Minibinder mutations against a calcium/calmodulin-dependent protein kinase II association-domain protein

The target was a Pseudomonadota protein containing a calcium/calmodulin-dependent protein kinase II association domain.

Target sequence, possibly one domain of the protein: MKKQIVLAALCSLVSLPALADKALVCTPVKPAQIADLFDEWNAALQTGDAKKVADKYLQDAVLLPTVSNKPRLSDAERIDYFEHFLANKPMGTIDSRTIRLGCNEAIDTGTYTFAFKDMSSVSARYTFTYAWNGQDWKISTHHSSAMPEK

Starting binder sequence: GGLSEAEFLAILERYMAKLEKFFKKNPMWAENFLDMLKRLAEAKASGKKIKKITKKMIRAFFDLMYKQMKQEGDNSVSKEEMKEFAEAVIRYFF

Predicted structure:
């Protein structure tokens, strides 16, 4: 009888709800919500503010730009990249898209075209990856590469 | 086939009204669109040839603008209306 009370008391010292709170929970998401993240990134371009564009990225996000050998691994480096990118006033449009959903992660990959102030346009292949940080979906990686054939 | 100034301005007024929501949401599209018109108008007024802007580039610009509107779910301008607007710009300035 006393051994059973001690065992019950020891079990009550370990909170089962606290252990359950550590379980991985996949945030519900639909492909359309992931597609909206590009629209938000593209709308940030419309502000002309490099910091607002960079704010769509995780603090430790990786940006792999098309025409630079240097990955942009910090907020400051991504702001610097977008200060240059915004100079010709880019306007993005998705040409093709595949979205894949994982647990608190997502991939949006395909091709897009940017129109610019000088009336030129550039098409490229893209991959955005996203991660759920507990409150928002943020870009975890962004790769953009030139079309090799033309 | 060119357009008179009055005909072009009537078309311009109609489509600017239809594009108002899109341009408010997309100020860089609005700025680049108006800059294009300004450059075309300057060339027309001076009698000089339009440099670095071709009919093909204008059609591509309007096509990309339509694609972006469609992606945002903005149905204020149809594909056919957007083509009409692009061709009016071309007819008036070229």
């Amino acid at each position: 009888m006393k051994k059973q009370i001690v065992l019950a008391a020891l079990c009550s010292l370990v909170s089962l709800p606290a252990l359950a709170d550590k379980a991985l929970v996949c945030t519900p998401v639909k492909p359309a919500q992931i597609a909206d993240l590009f629209d938000e990134w593209n709308a940030a371009l419309q502000t002309g503010d490099a910091k607002k564009v960079a704010d769509k990225y995780l603090q430790d996000a990786v940006l792999l730009p098309t025409v630079s050998n240097k990955p942009r691994l910090s907020d400051a480096e991504r702001i610097d990249y977008f200060e240059h990118f915004l100079a010709n006033k880019p306007m993005g449009t998705i040409d093709s898209r595949t979205i894949r959903l994982g647990c608190n992660e997502a991939i949006d990959t395909g091709t897009y075209t940017f129109a610019f102030k000088d009336m030129s346009s550039v098409s490229a292949r893209y991959t955005f990856t996203y991660a759920w940080n507990g409150q928002d979906w943020k870009i975890s990686t962004h790769h953009s590469s030139a079309m090799p054939e033309k | 086939g060119g357009l008179s100034e009055a005909e072009f301005l009537a078309i311009l007024e109609r489509y600017m009204a239809k594009l108002e929501k899109f341009f408010k949401k997309n100020p860089m599209w609005a700025e680049n669109f108006l800059d294009m018109l300004k450059r075309l108008a300057e060339a027309k007024a001076s009698g000089k040839k339009i440099k670095k802007i071709t009919k093909k580039m204008i059609r591509a610009f309007f096509d990309l603008m339509y694609k972006q509107m469609k992606q945002e779910g903005d149905n204020s301008v149809s594909k056919e209306e957007m083509k009409e607007f692009a061709e009016a710009v071309i007819r008036y300035f070229f």

Every structure and binding outcome here came from prediction, not measurement.

The first mutant, N26L/M36L, was much less likely to bind than the starting design, by the model. Binder Asn26, in a loop, had grazed target Gln46, while Met36 on helix 2 had rested against target Met119. With both changed to leucine, the binder could not be placed reliably, and the pair alone did not show which mutation was responsible.

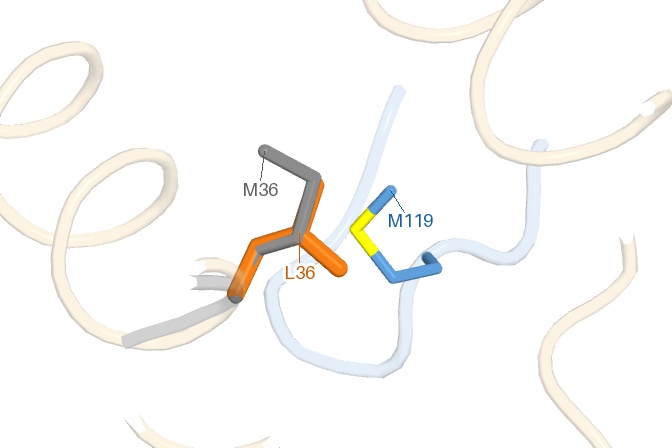
M36L overlaid on the earlier pose near target Met119, with the old side chain gray, the new one orange and the target blue. Here and below, any dashes link polar atoms that lie close in one sampled model; some don't hold up in repeat predictions, and the text doesn't count them.

R39Y/K67G sharply reduced predicted binding. On binder helix 2, Arg39 had hydrogen-bonded to the backbone of target Lys117, and on helix 3, Lys67 had lain against target Thr93. No dependable complex emerged. Tyrosine may have missed the backbone bond, and glycine may have loosened the helix, but the two effects were not separated.

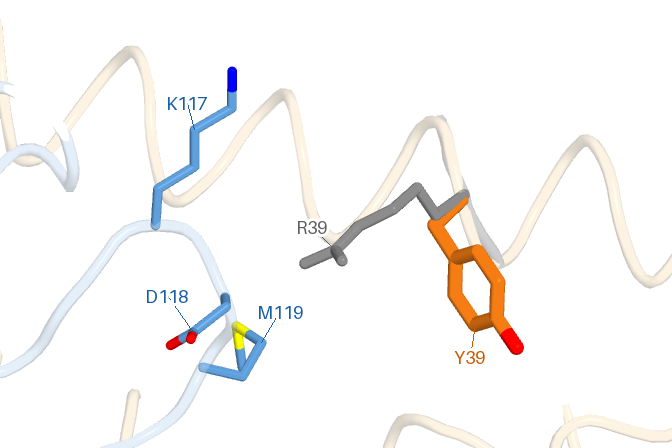
R39Y overlaid on the earlier pose, with target Lys117, Asp118 and Met119.

With F61L, predicted binding was reduced. Phe61 on binder helix 3 had touched both Met91 and Met119 of the target, whereas the mutant's position was uncertain. Aromatic rings pair well with methionine, and the smaller leucine probably could not span the two.

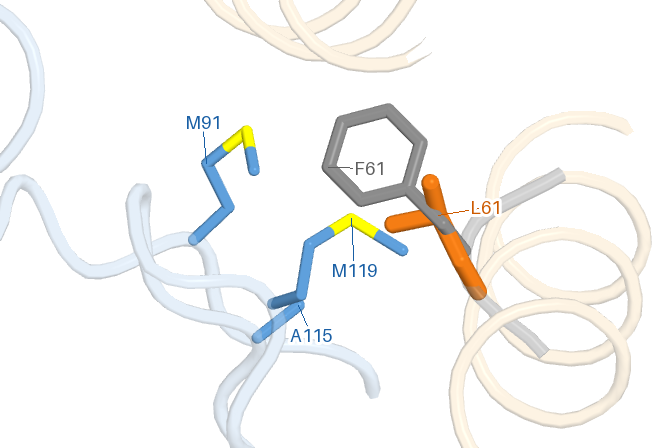
F61L beside target Met91, Ala115 and Met119.

M36L alone left predicted binding essentially unchanged and was not kept. Binder Leu36 met target Met119 as the methionine had, one hydrophobic side chain standing in for another. This suggested that the earlier loss with N26L/M36L had come from N26L, alone or in combination.

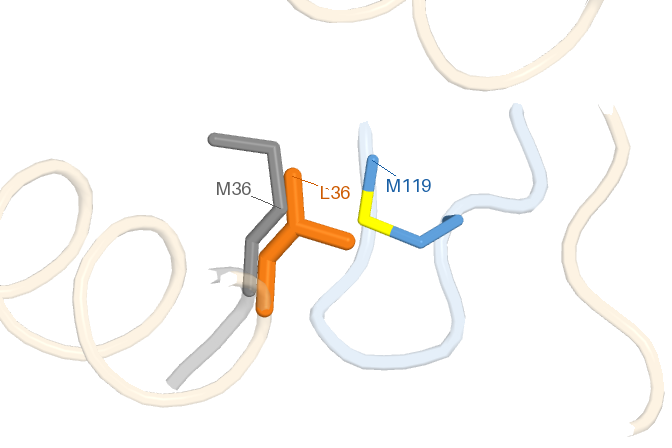
M36L next to target Met119.

E31W made binding far less likely, by the model. Glu31 on binder helix 2 had lain along target Lys89 and formed a salt bridge with it. The tryptophan mutant had no clear placement, plausibly because a bulky neutral ring had replaced the lysine's charge partner.

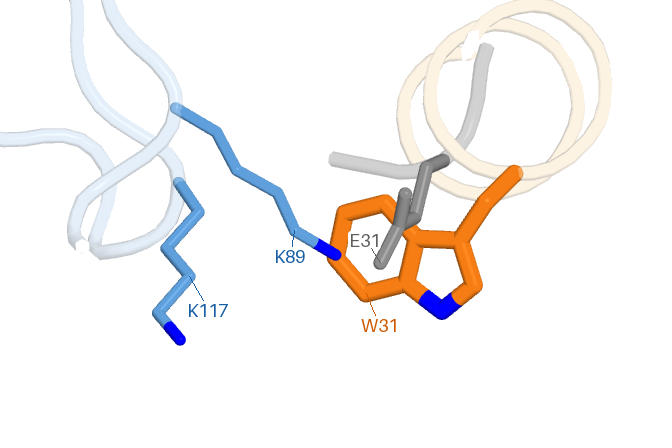
E31W with target Lys89 and Lys117.

Predicted binding fell with E31D/K67L. The binder's contacts from Glu31 to target Lys89 and from Lys67 to target Thr93 gave way to an uncertain arrangement. Aspartate kept the negative charge but may have been too short for the salt bridge, although the leucine could equally have caused the loss.

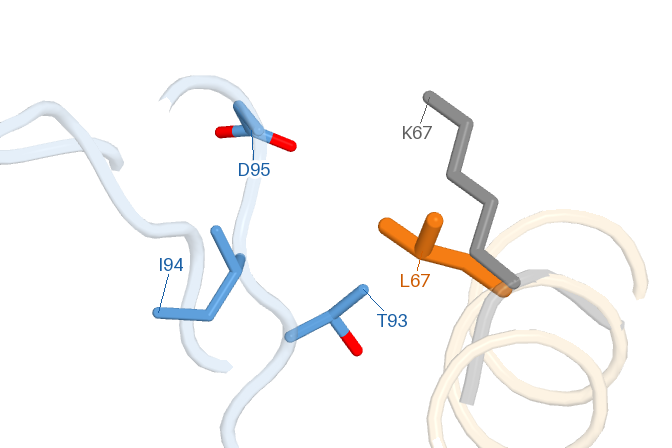
K67L overlaid on the earlier pose, with target Thr93, Ile94 and Asp95.

N32T greatly improved predicted binding, and this mutant became the working design. Asn32 on binder helix 2 had hydrogen-bonded to the backbone of target Lys89 and contacted target Met91 and Lys117. Thr32 kept the latter two contacts without the bond. Binder Met28 also lost its backbone bond to target Gln46 and its contact with Pro90, and binder Glu31 no longer packed closely against target Lys89. These losses did not explain the gain, though threonine's methyl group may have suited the nonpolar surface around Met91.

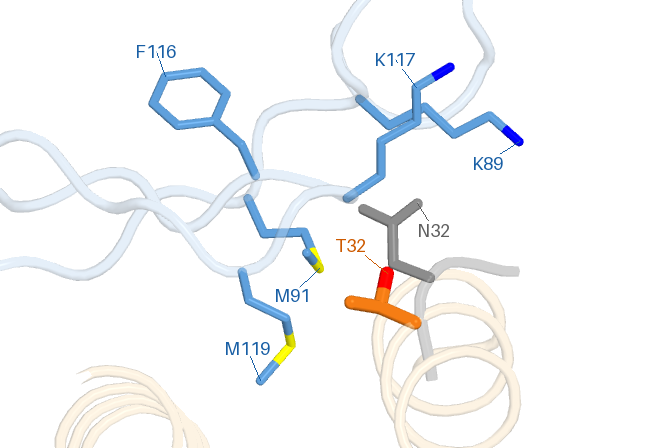
N32T among target Lys89, Met91, Phe116, Lys117 and Met119.

Compared with the new working design, M57K was much less likely to bind, by the model. Met57 on binder helix 3 had leaned on target Met119. Lys57 did so too, and binder Met28 regained its backbone bond to target Gln46. The contacts thus showed no obvious defect, and the cost may have come from holding a charge against a hydrophobic side chain.

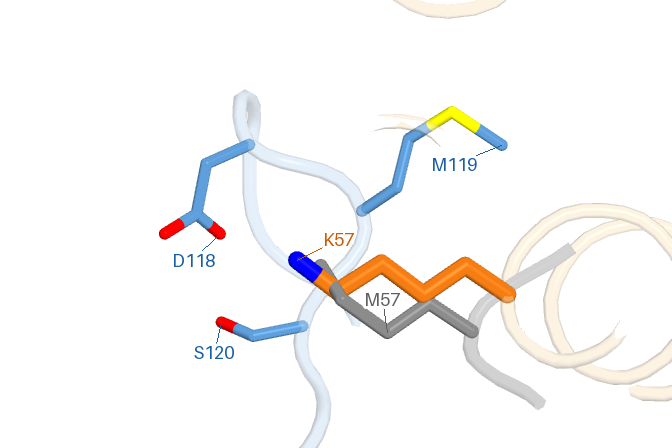
M57K near target Asp118, Met119 and Ser120.

M57F brought a large drop in predicted binding. Where binder Met57 had fitted against target Met119, phenylalanine gave no trustworthy docking. Hydrophobicity alone was apparently insufficient, and the site may have needed methionine's slim, flexible shape.

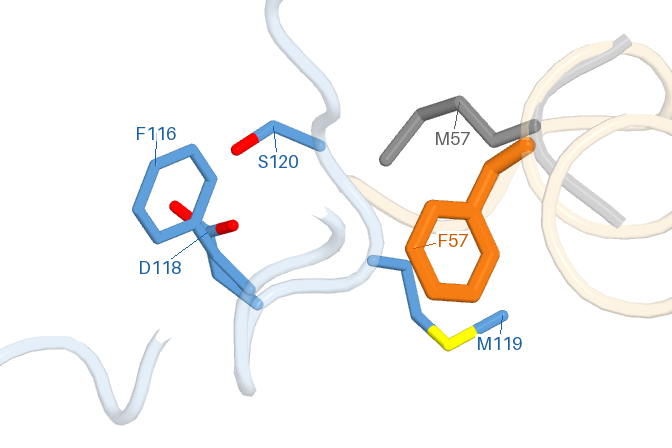
M57F overlaid on the earlier pose, with target Phe116, Asp118, Met119 and Ser120.

For M57Y/Q71L, predicted binding was greatly reduced. In the working design, Met57 touched target Met119, and Gln71, further along helix 3, touched target Ile94 and hydrogen-bonded to its backbone. The mutant's interface was unresolved. Another ring at position 57 may have fitted poorly, but leucine also removed a hydrogen-bonding group, so either could have contributed.

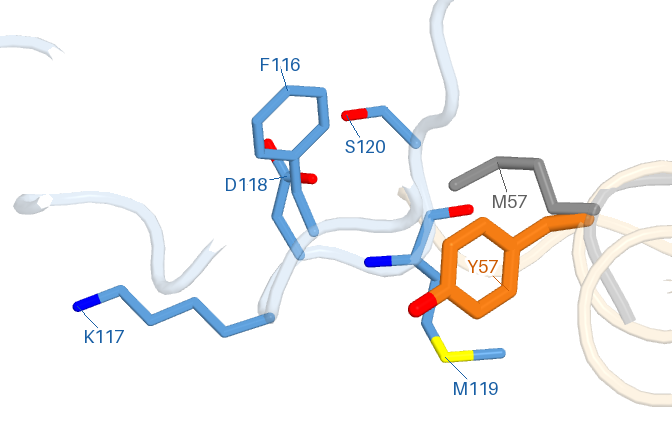
M57Y overlaid on the earlier pose, with target Phe116 through Ser120.

The model rated M28N far less likely to bind. Met28 on binder helix 2 had nestled against target Gln46, Lys89 and Met91, and with asparagine there the binder found no convincing position. The shorter, polar side chain may have given up packing that this version of the binder relied on.

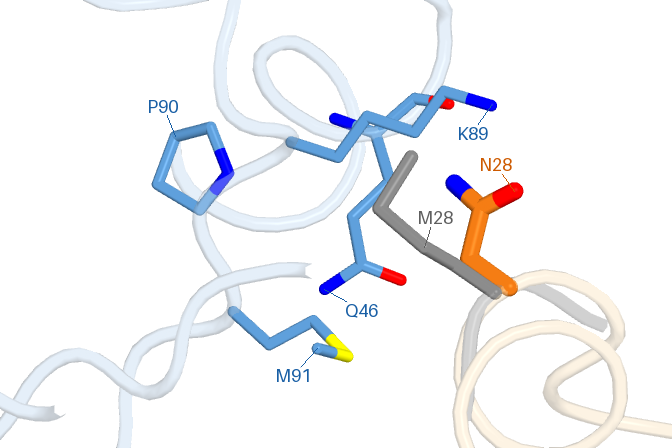
M28N overlaid on the earlier pose, with target Gln46, Lys89, Pro90 and Met91.

M28N/Q71N lowered predicted binding steeply as well. It altered both the binder's Met28 contacts around target Met91 and its Gln71 bond to target Ile94, and no reliable complex was obtained. Shortening the amide side chain at position 71 did not rescue M28N, and its own effect remained unknown.

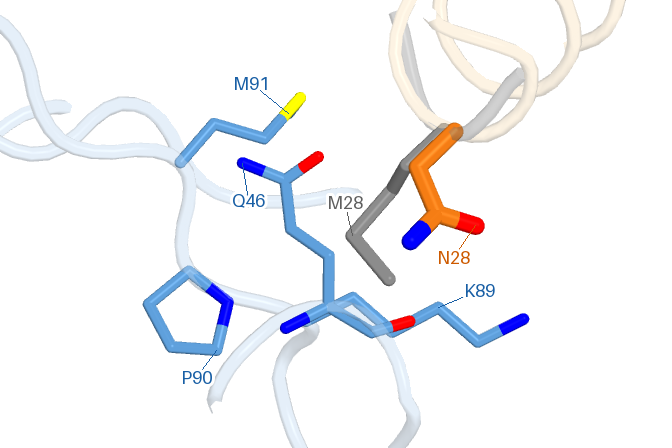
M28N from the double mutant, overlaid on the earlier pose near target Gln46, Lys89, Pro90 and Met91.

D35Y reduced predicted binding. Asp35 on binder helix 2 had only brushed target Lys117, while Tyr35 reached target Asp118 and Met119. Elsewhere, binder Gln71 lost its bond to the backbone of target Ile94. The added packing did not pay off, perhaps because an acidic residue was a better neighbor for the lysine.

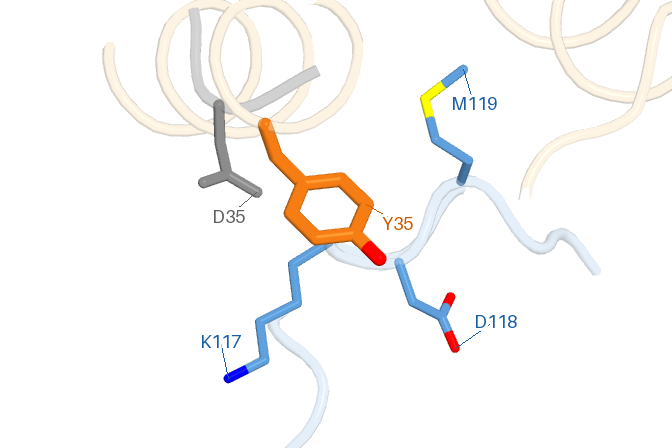
D35Y beside target Lys117, Asp118 and Met119.

After M36S, predicted binding was about the same, and the working design retained methionine. Even the small binder Ser36 stayed in contact with target Met119. The bond from binder Gln71 to target Ile94 disappeared here too, so its loss was unlikely to explain the D35Y result by itself.

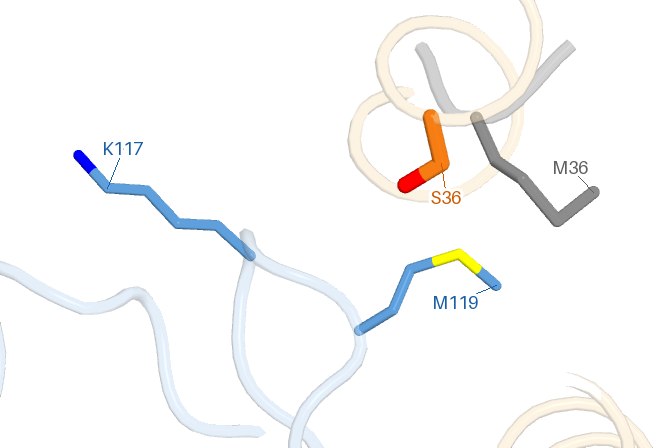
M36S with target Lys117 and Met119.

M28N/A60T was more likely to bind, by the model, and both mutations joined N32T in the working design. Binder Asn28 kept methionine's contacts with target Gln46, Lys89 and Met91, bonded through its own backbone to Gln46, and added a hydrogen bond to the backbone of target Pro90. Binder Asn26 and Pro27 also settled against Gln46, with Asn26 forming a hydrogen bond. On helix 3, Ala60 had made no steady contact, and Thr60 only skimmed target Ser121. Binder Ile53 lost touch with target Met119, and binder Lys67 lost a salt bridge to target Asp95.

Since M28N alone had been strongly unfavorable, A60T made the difference in that setting. Its faint contact did not explain how, though it may have adjusted the helices so that Asn28 could form its bonds. A60T was not tried alone.

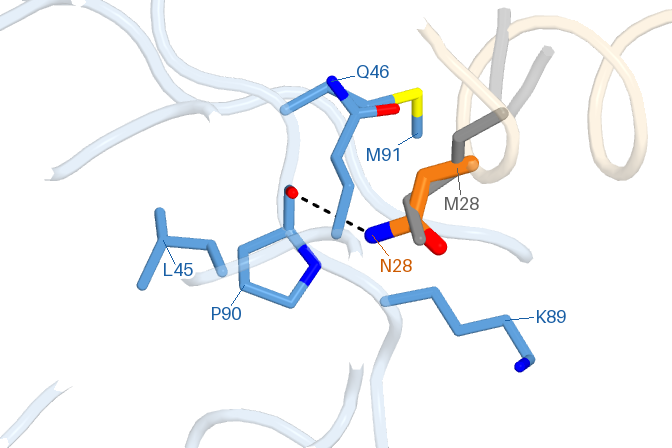
M28N among target Leu45, Gln46, Lys89, Pro90 and Met91.

Against this working design, W29Y/K52F showed reduced predicted binding. Trp29 on binder helix 2 had contacted target Met91 and made a backbone bond to target Gln46. The mutant docked differently, with Tyr29 bonding to the backbone of target Ala43 and lying against Gln46 and Thr47. In a binder loop, Lys52 had scarcely reached target Asp118, whereas Phe52 met target Met119. Either mutation could have driven the shift.

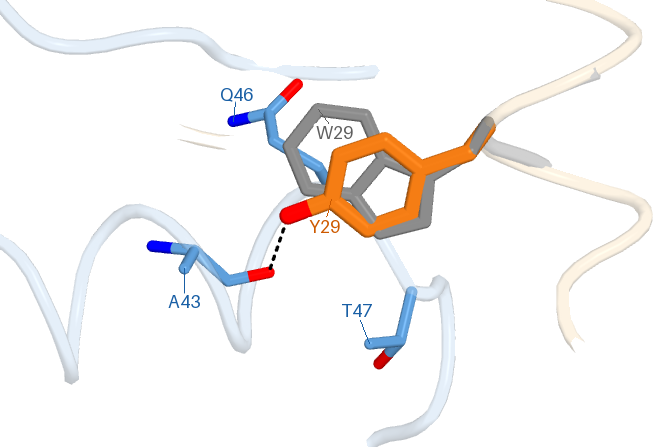
W29Y with the old binder overlaid on the new pose, near target Ala43, Gln46 and Thr47.

N28A/T32D cut predicted binding severely. Alanine could not reproduce the side-chain hydrogen bonding of binder Asn28, and aspartate put a charge where binder Thr32 had touched target Met91 and Lys117. The model gave no firm placement, and both changes were plausible causes.

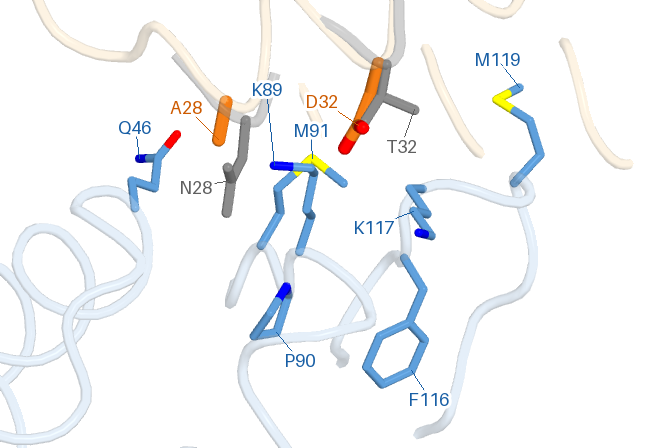
N28A/T32D overlaid on the earlier pose, with target residues including Gln46, Pro90, Met91 and Lys117.

With L64F, the binder was far less likely to bind, by the model. Leu64 on helix 3 had sat against target Thr93 and Thr113. Phe64 kept Thr113 but exchanged Thr93 for target Ser121, and binder Gln71 gained a hydrogen bond to target Arg97. The larger ring may have disturbed how the helix lay across the target's strands.

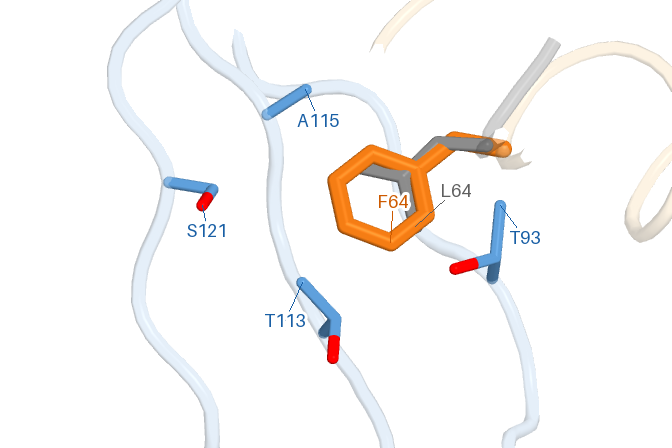
L64F beside target Thr93, Thr113, Ala115 and Ser121.

The best design overall was M28N/N32T/A60T, with a confidently modelled interface and predicted binding greatly improved over the start.

Final binder sequence: GGLSEAEFLAILERYMAKLEKFFKKNPNWAETFLDMLKRLAEAKASGKKIKKITKKMIRTFFDLMYKQMKQEGDNSVSKEEMKEFAEAVIRYFF

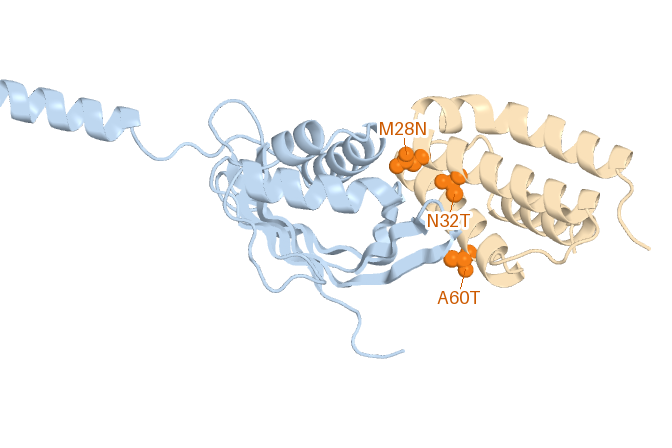
The whole final complex, with the target pale blue, the binder pale orange and the side chains changed by M28N/N32T/A60T as orange spheres.

The predictions favored a binder that covered target Met91 and Met119 with well-fitted, uncharged side chains. Binder Trp29 and the small Thr32 met the first, flexible Met57 met the second, and aromatic Phe61 bridged both. Nearby, the moderately sized binder Leu64 suited target Thr93 and Thr113. At the polar edge, the preferred design kept acidic Glu31 opposite target Lys89 and used Asn26 and Asn28 for hydrogen bonds around target Gln46 and Pro90, with Asn28 favored only alongside Thr60. Its Lys67 contacted target Thr93 and its Gln71 bonded to target Asp39, although neither position was varied alone. Binder position 36 tolerated leucine or serine.

The changes to avoid in the binder, by the model, were lysine or a ring at 57, bulky aromatics at 31, 35 or 64, and shrinking Phe61 to leucine. Fit appeared to matter more than added contacts, since the largest predicted gain came from a mutation that gave up hydrogen bonds.